# Side-chain replacements in a minibinder against a Devosia DUF3168 protein

The surface that the binder covers on its target, a DUF3168 domain-containing protein from Devosia, is formed by several strands and their adjoining loops. The strands present aliphatic, aromatic and polar side chains, while the loops add glycines, a proline and charged groups.

Target sequence: MTEPSLALQMAIRARLVASPHVMELVEPPNIRDGGTRPEAFPSIILGSAQVETAGHYRTYRNVTVYLDLHIWGETLEATKNVGAAVSKALFGEPDVPGFDLTNGLSVERSIYMTDPSACGHGVVSLRALMGGAI

Starting sequence of the 81-residue minibinder: PNFDLFSDDFDQEVLAYFAYLFKDGEPEIVLARLREYFRHPSLRVRERAYTIGEIVIYWIRDEEDFAKLRALLQEGAELLQ

The two are predicted to dock like this:
Amino acid sequence: MTEPSLALQMAIRARLVASPHVMELVEPPNIRDGGTRPEAFPSIILGSAQVETAGHYRTYRNVTVYLDLHIWGETLEATKNVGAAVSKALFGEPDVPGFDLTNGLSVERSIYMTDPSACGHGVVSLRALMGGAI
Amino acid sequence: PNFDLFSDDFDQEVLAYFAYLFKDGEPEIVLARLREYFRHPSLRVRERAYTIGEIVIYWIRDEEDFAKLRALLQEGAELLQ
Repeated sequence: MTEPSLALQMAIRARLVASPHVMELVEPPNIRDGGTRPEAFPSIILGSAQVETAGHYRTYRNVTVYLDLHIWGETLEATKNVGAAVSKALFGEPDVPGFDLTNGLSVERSIYMTDPSACGHGVVSLRALMGGAI
Repeated sequence: PNFDLFSDDFDQEVLAYFAYLFKDGEPEIVLARLREYFRHPSLRVRERAYTIGEIVIYWIRDEEDFAKLRALLQEGAELLQ
């Protein structure tokens, strides 16, 4: 069984690359993980994840996965435009192989700010309840 | 500055201040404030501080400062338990 946060991350990237709205704004190589500030803008960085046990029954286990997407743009406006496209692309239930998503994927919070270099930095915080066999 | 630790605007106000401090070459003040917040008695304040730290780490280019913040974030995550 793939680690839950990795499985979610892969499904999210697949969903973003499949979105015409996201693809109008962001080149596919600029949708990546790595946890560092990108040099090319705009970019979507698949950030840190947290996996919490949400409960289990017999051989079935639920985990809650929190995942941050970091969005970078040359301006705050460009960053917010990418964020809107991302939120639209992630609406609904992604297909995550090996896991059941009970209530789909939710955007818990979006925050947009200017970084020290005056570029836009956005954070879209995602939450998913993922169920799978032990 | 004195932030309202329970304001809905706390995260954005603190992030704006921290961005100013990084621009002004004062990353040690950022680390000191995050350490203070990670030890705050309120779980809400500690959780918000952790979220802020996970954002701020993307602003650090100096390897020593990055290692300091990463260690602090690990400590902060343990204190949330």

The starting design meets this surface mainly through two helices. On helix 1, Asp11 forms a salt bridge with target Arg109, Gln12 lies against target Ile111, Leu15 against target Met113, and Ala19 and Phe22 against target Pro116. Helix 3 contributes Glu54, Ile55, Tyr58 and Trp59.

All structures and effects on binding described here are a prediction model's presumably reasonable guesses, not measurements. Each step applies its replacements to the best design so far.

## Lys23 to Trp and Ile55 to Gln

Next to the starting design, the variant with Lys23 to Trp and Ile55 to Gln is predicted to bind far worse. Originally, Lys23 in helix 1 only grazes target Pro116, while Ile55 rests on target Met113 and Val123. The variant cannot be placed reliably on the target. A polar amide plausibly suits that hydrophobic patch poorly, although the bulky tryptophan may also contribute.

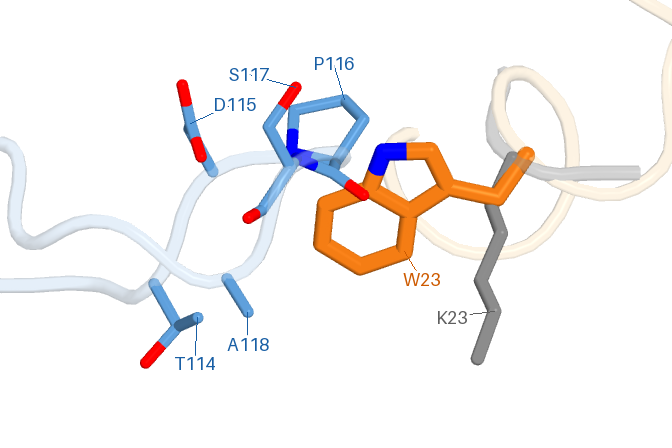
Lys23 to Trp overlaid on the earlier pose near target Asp115, Pro116 and Ser117, with the old side chain gray, the new one orange and target residues blue. The close-ups each come from a single predicted structure, whose polar contacts are dashed; the description keeps to bonds found in a majority of the models.

## Arg70 to Leu and Gly76 to Ala

According to the model, Arg70 to Leu with Gly76 to Ala likely diminishes binding greatly. Neither original residue, both in helix 4, touches the target consistently, yet the variant has no dependable binding geometry. The contacts do not explain this loss.

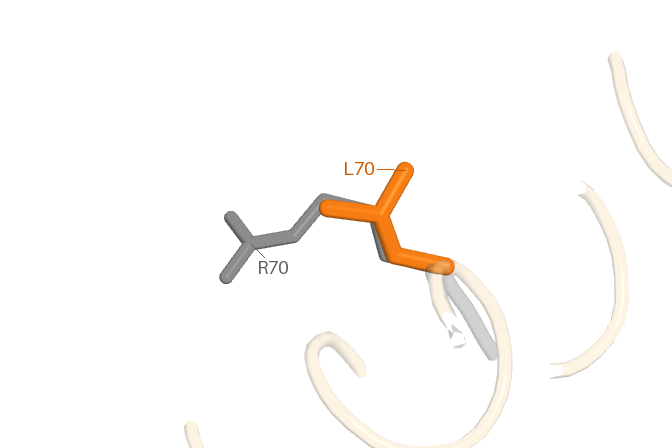
Arg70 to Leu overlaid on the earlier pose, with no target residue near enough to draw.

## Asp11 to His and Leu15 to Ala

With Asp11 to His and Leu15 to Ala, affinity is estimated to be far lower than that of the starting design. No convincing complex emerges. Histidine lacks the negative charge that pairs with target Arg109, and alanine offers target Met113 much less surface than leucine, so either could loosen helix 1.

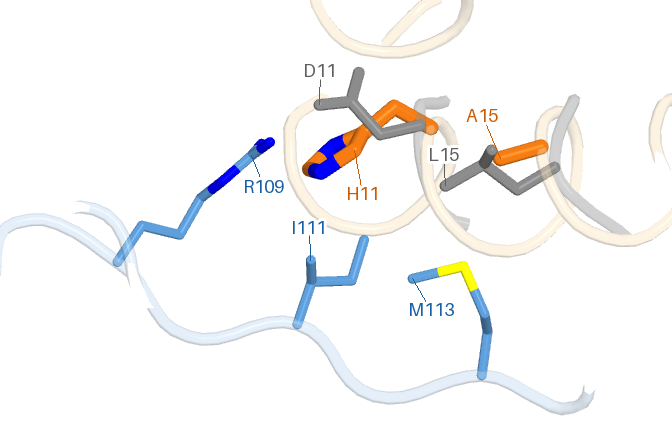
Asp11 to His and Leu15 to Ala overlaid beside target Arg109, Ile111 and Met113.

## Glu36 to Arg and Arg61 to Phe

The variant assessed here carries Glu36 to Arg and Arg61 to Phe, and its modelled binding is far weaker than the starting design's. Glu36 in helix 2 has no lasting target contact, and Arg61, in a loop, lies near the like charge of target Arg37. Removing that repulsion might seem helpful, but the variant's placement is uncertain, and the contacts offer no clear cause.

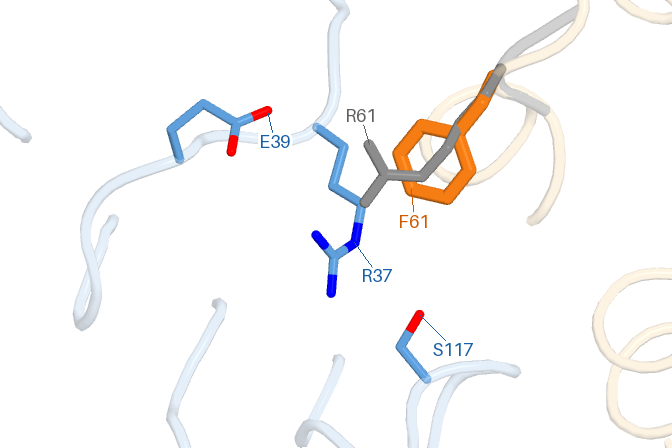
Arg61 to Phe overlaid near target Arg37, Glu39 and Ser117.

## Phe22 to Ile and Phe66 to Arg

For Phe22 to Ile with Phe66 to Arg, predicted binding improves relative to the starting design. Ile22 keeps the contact with target Pro116, against which binder Lys23 now also settles. In helix 4, where Phe66 had no regular partner, Arg66 hydrogen-bonds to the backbone of target Gly35. Arginine's long, hydrogen-donating side chain suits an accessible loop backbone, though the gain could come from either replacement. Both are carried forward.

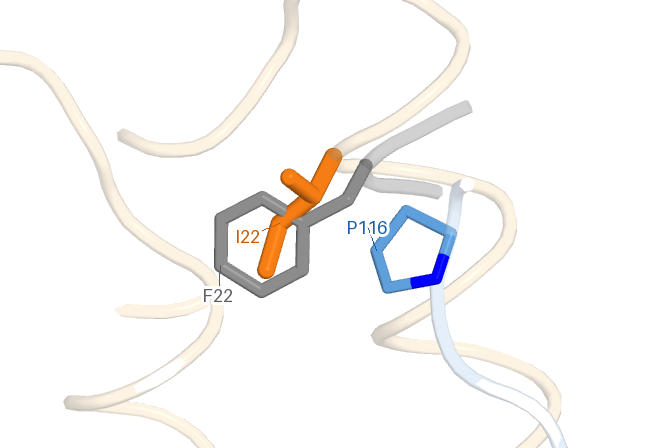
Phe22 to Ile beside target Pro116.

## Asp11 to Lys and Trp59 to Tyr

Given Asp11 to Lys and Trp59 to Tyr, computed binding drops sharply. Trp59 lies against target Met113, Asp115, Pro116 and His121 and hydrogen-bonds to that histidine, an arrangement tyrosine may not reproduce. Lysine would also put a positive charge beside target Arg109. Both explanations are inferences, since the new complex is poorly defined.

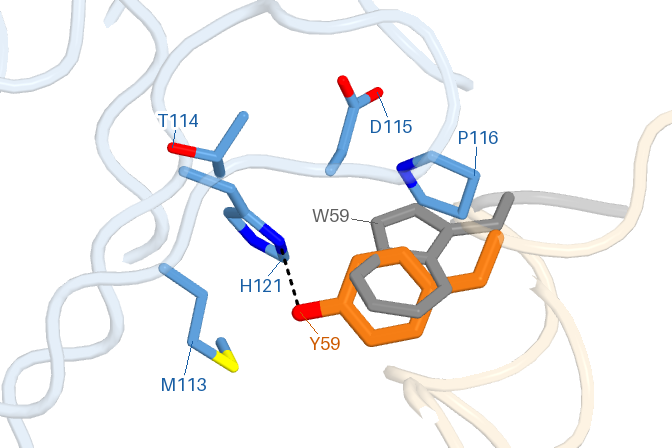
Trp59 to Tyr among target Met113, Asp115, Pro116 and His121.

## Tyr20 to Val and Thr51 to Ser

Next to the best design so far, the variant with Tyr20 to Val and Thr51 to Ser is predicted to bind better. In helix 3, Thr51 only brushes target Arg109, whereas Ser51 hydrogen-bonds to it, perhaps because losing the methyl group frees the hydroxyl to turn. Position 20 in helix 1 has no stable target contact in either form, although an indirect effect remains possible. Both replacements are kept.

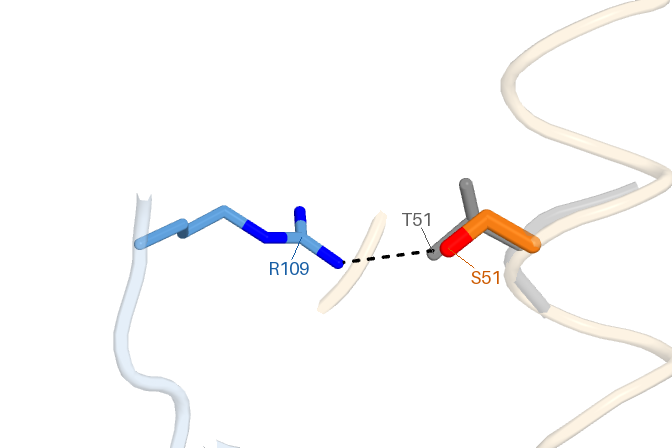
Thr51 to Ser beside target Arg109.

## Lys23 to Trp and Tyr58 to Glu

The model suggests that Lys23 to Trp with Tyr58 to Glu greatly diminishes binding. Tyr58 nestles against target Gly35, Thr36, His70 and Trp72 and hydrogen-bonds to the backbone of target Gly34. Glutamate would put a charge in place of that ring, and tryptophan may crowd target Pro116, where Lys23 rests. The variant finds no reliable position.

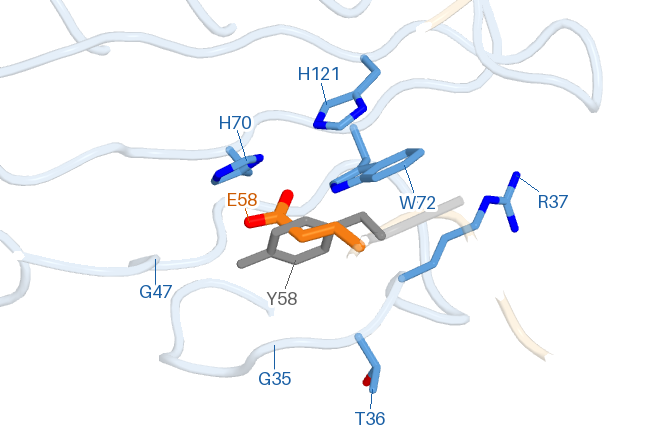
Tyr58 to Glu overlaid among target Gly35, Thr36, His70 and Trp72.

## Ile22 to Val, Glu54 to Asp and Arg70 to Met

With Ile22 to Val, Glu54 to Asp and Arg70 to Met, estimated affinity is far lower than that of the best design so far. The new contacts cannot be assigned, but reach may matter: valine shortens the side chain touching target Pro116, and aspartate shortens the one hydrogen-bonded to target Ser48. Methionine replaces an arginine that by now skims target Gly35.

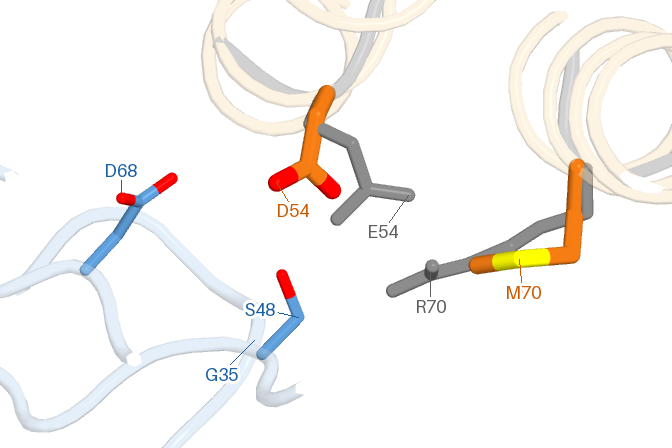
Glu54 to Asp and Arg70 to Met overlaid near target Gly35, Ser48 and Asp68.

## Leu5 to Pro, Lys23 to Arg and Leu31 to Phe

This step assesses Leu5 to Pro, Lys23 to Arg and Leu31 to Phe, and modelled binding is stronger than that of the best design so far. Arg23, long and positively charged like lysine, preserves the contact with target Pro116. Positions 5, in a loop, and 31, in helix 2, have no persistent target contact before or after. The contacts leave the gain unexplained, and all three replacements are carried forward.

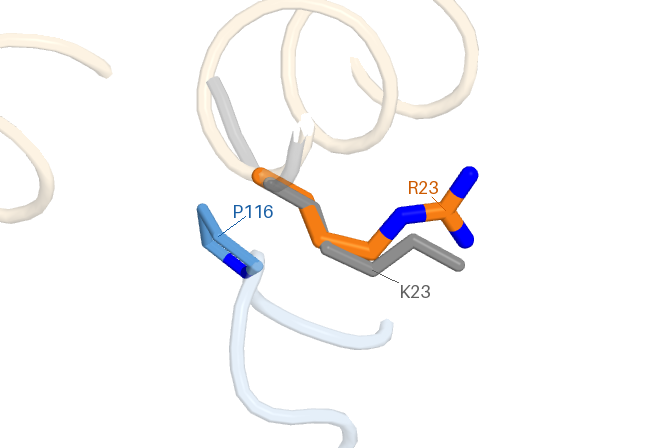
Lys23 to Arg beside target Pro116.

## Asp11 to Glu and Trp59 to Leu

For Asp11 to Glu with Trp59 to Leu, predicted binding deteriorates severely relative to the best design so far. No trustworthy bound arrangement results. Glutamate retains the charge that pairs with target Arg109, but leucine cannot hydrogen-bond to target His121 and probably covers less of target Met113 and Pro116 than tryptophan does.

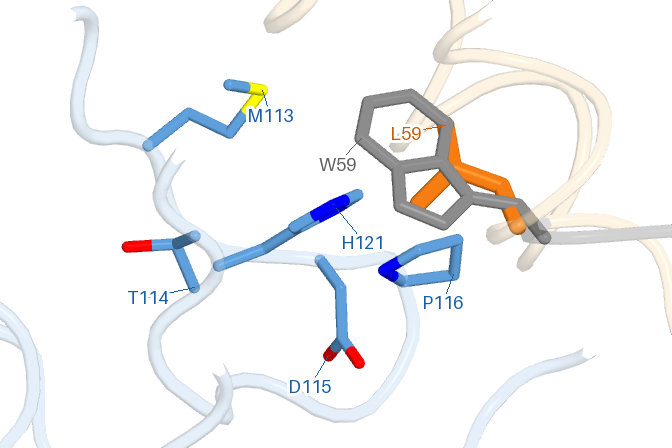
Trp59 to Leu overlaid among target Met113, Asp115, Pro116 and His121.

## Ile22 to Val, Arg23 to Ser and Tyr58 to Leu

Given Ile22 to Val, Arg23 to Ser and Tyr58 to Leu, expected binding drops steeply. Two side chains resting on target Pro116 become shorter, and position 58 loses both its ring against target His70 and Trp72 and its hydroxyl. Any of these losses might explain why the binder's location becomes unclear.

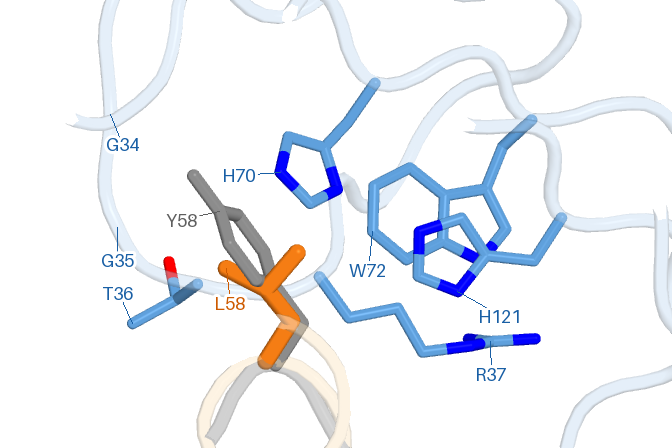
Tyr58 to Leu overlaid near target Gly34, His70 and Trp72.

## Ile55 to Val and Tyr58 to Lys

Compared with the best design so far, the variant with Ile55 to Val and Tyr58 to Lys is predicted to bind far worse. Its interface is unresolved. Valine offers less bulk to target Met113 and Val123, and a flexible, charged lysine is presumably a poor substitute for the ring beside target His70 and Trp72.

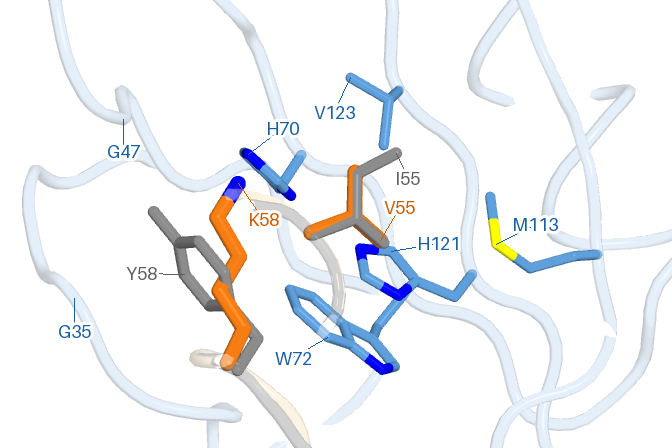
Tyr58 to Lys and Ile55 to Val overlaid near target His70, Trp72, Met113 and Val123.

## Ile55 to Met and Tyr58 to Phe

By the model's account, Ile55 to Met with Tyr58 to Phe likely diminishes binding greatly. Met55 still touches target Met113 and Val123 and adds Ile111. Phe58 keeps the ring's contacts and adds target Ile45 and His121, but loses the hydrogen bond to target Gly34. Touching more residues is therefore no guarantee of improvement. The missing hydroxyl, methionine's greater flexibility, or both may be responsible.

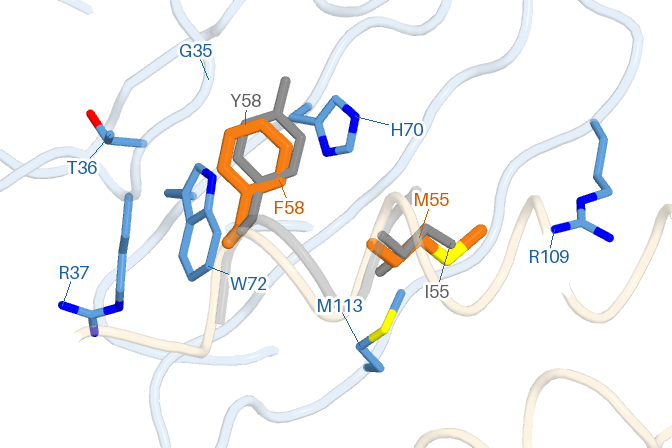
Tyr58 to Phe and Ile55 to Met near target Gly35, His70, Trp72 and Met113.

## Asp11 to Glu, Gln12 to Arg and Arg61 to Glu

With Asp11 to Glu, Gln12 to Arg and Arg61 to Glu, affinity is estimated to be lower than that of the best design so far. Glu11 maintains the salt bridge with target Arg109, and position 61 has no consistent partner in either design. Arg12 only grazes target Ile111, where glutamine fitted closely, which may account for the decline. The surviving salt bridge also suggests that Leu59 is the larger liability in its earlier pairing with Glu11.

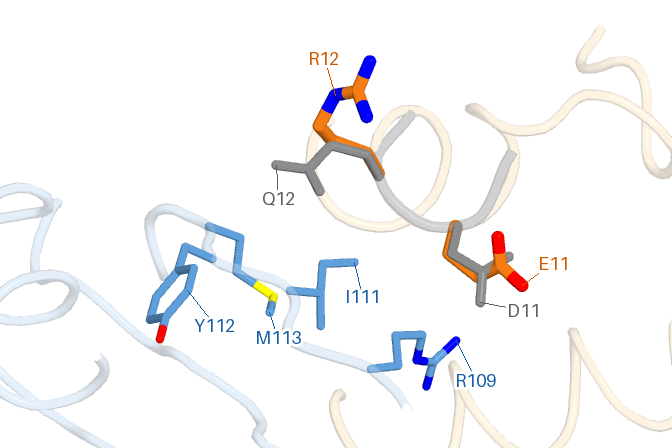
Asp11 to Glu and Gln12 to Arg beside target Arg109, Ile111, Tyr112 and Met113.

## Arg23 to Leu and Tyr58 to Leu

The variant considered here has Arg23 to Leu and Tyr58 to Leu, and its computed binding is far weaker than that of the best design so far. It has no well-supported position on the target. Leu23 could in principle take over arginine's contact with target Pro116, so suspicion falls on losing the tyrosine beside target Gly34 and Trp72, though that change is not isolated.

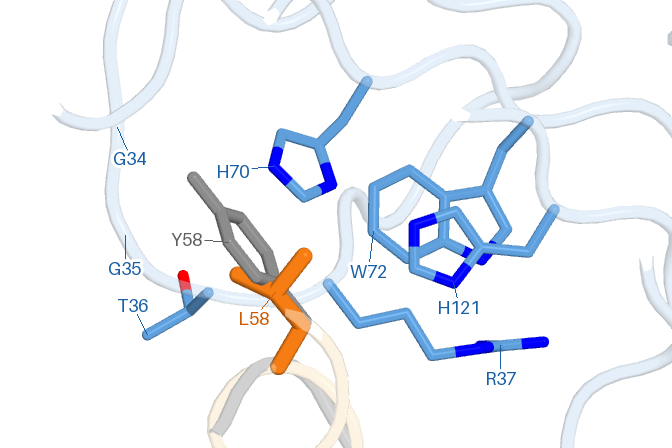
Tyr58 to Leu overlaid among target Gly34, Thr36, His70 and Trp72.

## Asp11 to Tyr and Ile55 to Gln

For Asp11 to Tyr with Ile55 to Gln, predicted binding deteriorates greatly relative to the best design so far. Tyrosine gives up the salt bridge with target Arg109, and glutamine would bring a polar group to target Met113 and Val123. Either mismatch could underlie the lack of a credible complex.

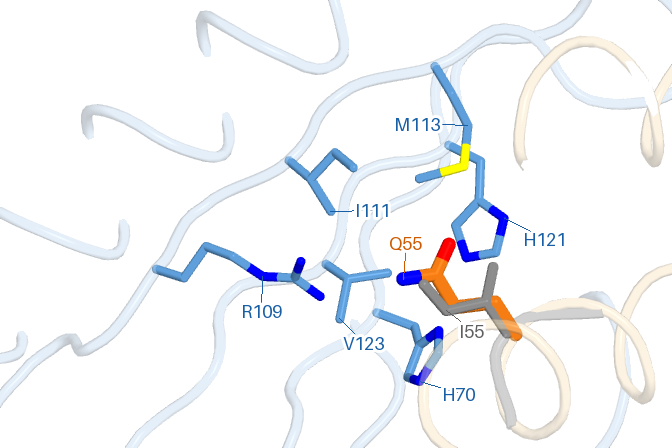
Ile55 to Gln overlaid near target Ile111, Met113 and Val123.

## The resulting design

The best design overall combines Leu5 to Pro, Tyr20 to Val, Phe22 to Ile, Lys23 to Arg, Leu31 to Phe, Thr51 to Ser and Phe66 to Arg. It is predicted to bind far better than the start, with a confidently modelled interface.

Final sequence: PNFDPFSDDFDQEVLAYFAVLIRDGEPEIVFARLREYFRHPSLRVRERAYSIGEIVIYWIRDEEDRAKLRALLQEGAELLQ

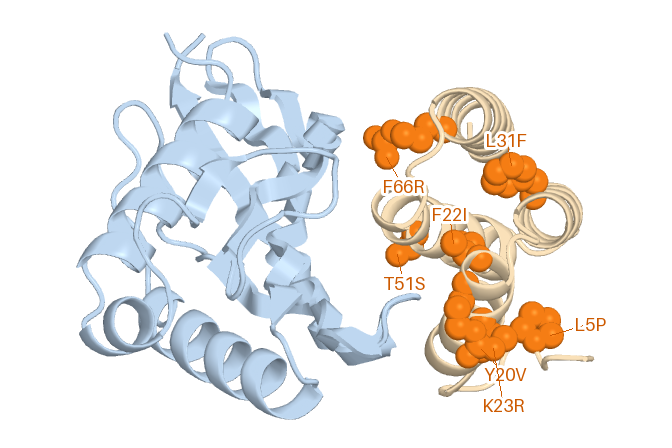
The final complex, with the target pale blue, the binder pale orange and side chains that differ from the start as orange spheres.

## What the target asks of a binder

The predictions favor a helix 3 that offers a branched hydrophobic Ile55 to target Met113 and Val123, together with two aromatic residues that also form hydrogen bonds: Tyr58 to the backbone of target Gly34, and Trp59 to target His121. Around this core, they favor an acidic residue at 11 and a small hydroxyl at 51 for target Arg109, Glu54 for target Ser48, and Arg66 for the backbone of target Gly35. Along helix 1, Gln12 and Leu15 cover target Ile111 and Met113, while Ala19, Ile22 and a long basic residue at 23 gather around target Pro116.

Because every step combines replacements, individual preferences remain inferences. The predictions disfavor variants that remove the acid at 11, shorten the side chains at 15 or 54, put valine at 22, or replace Ile55, Tyr58 or Trp59, even conservatively. Positions with little target contact also deserve care, since both variants lacking binder Arg70 are predicted to bind far worse.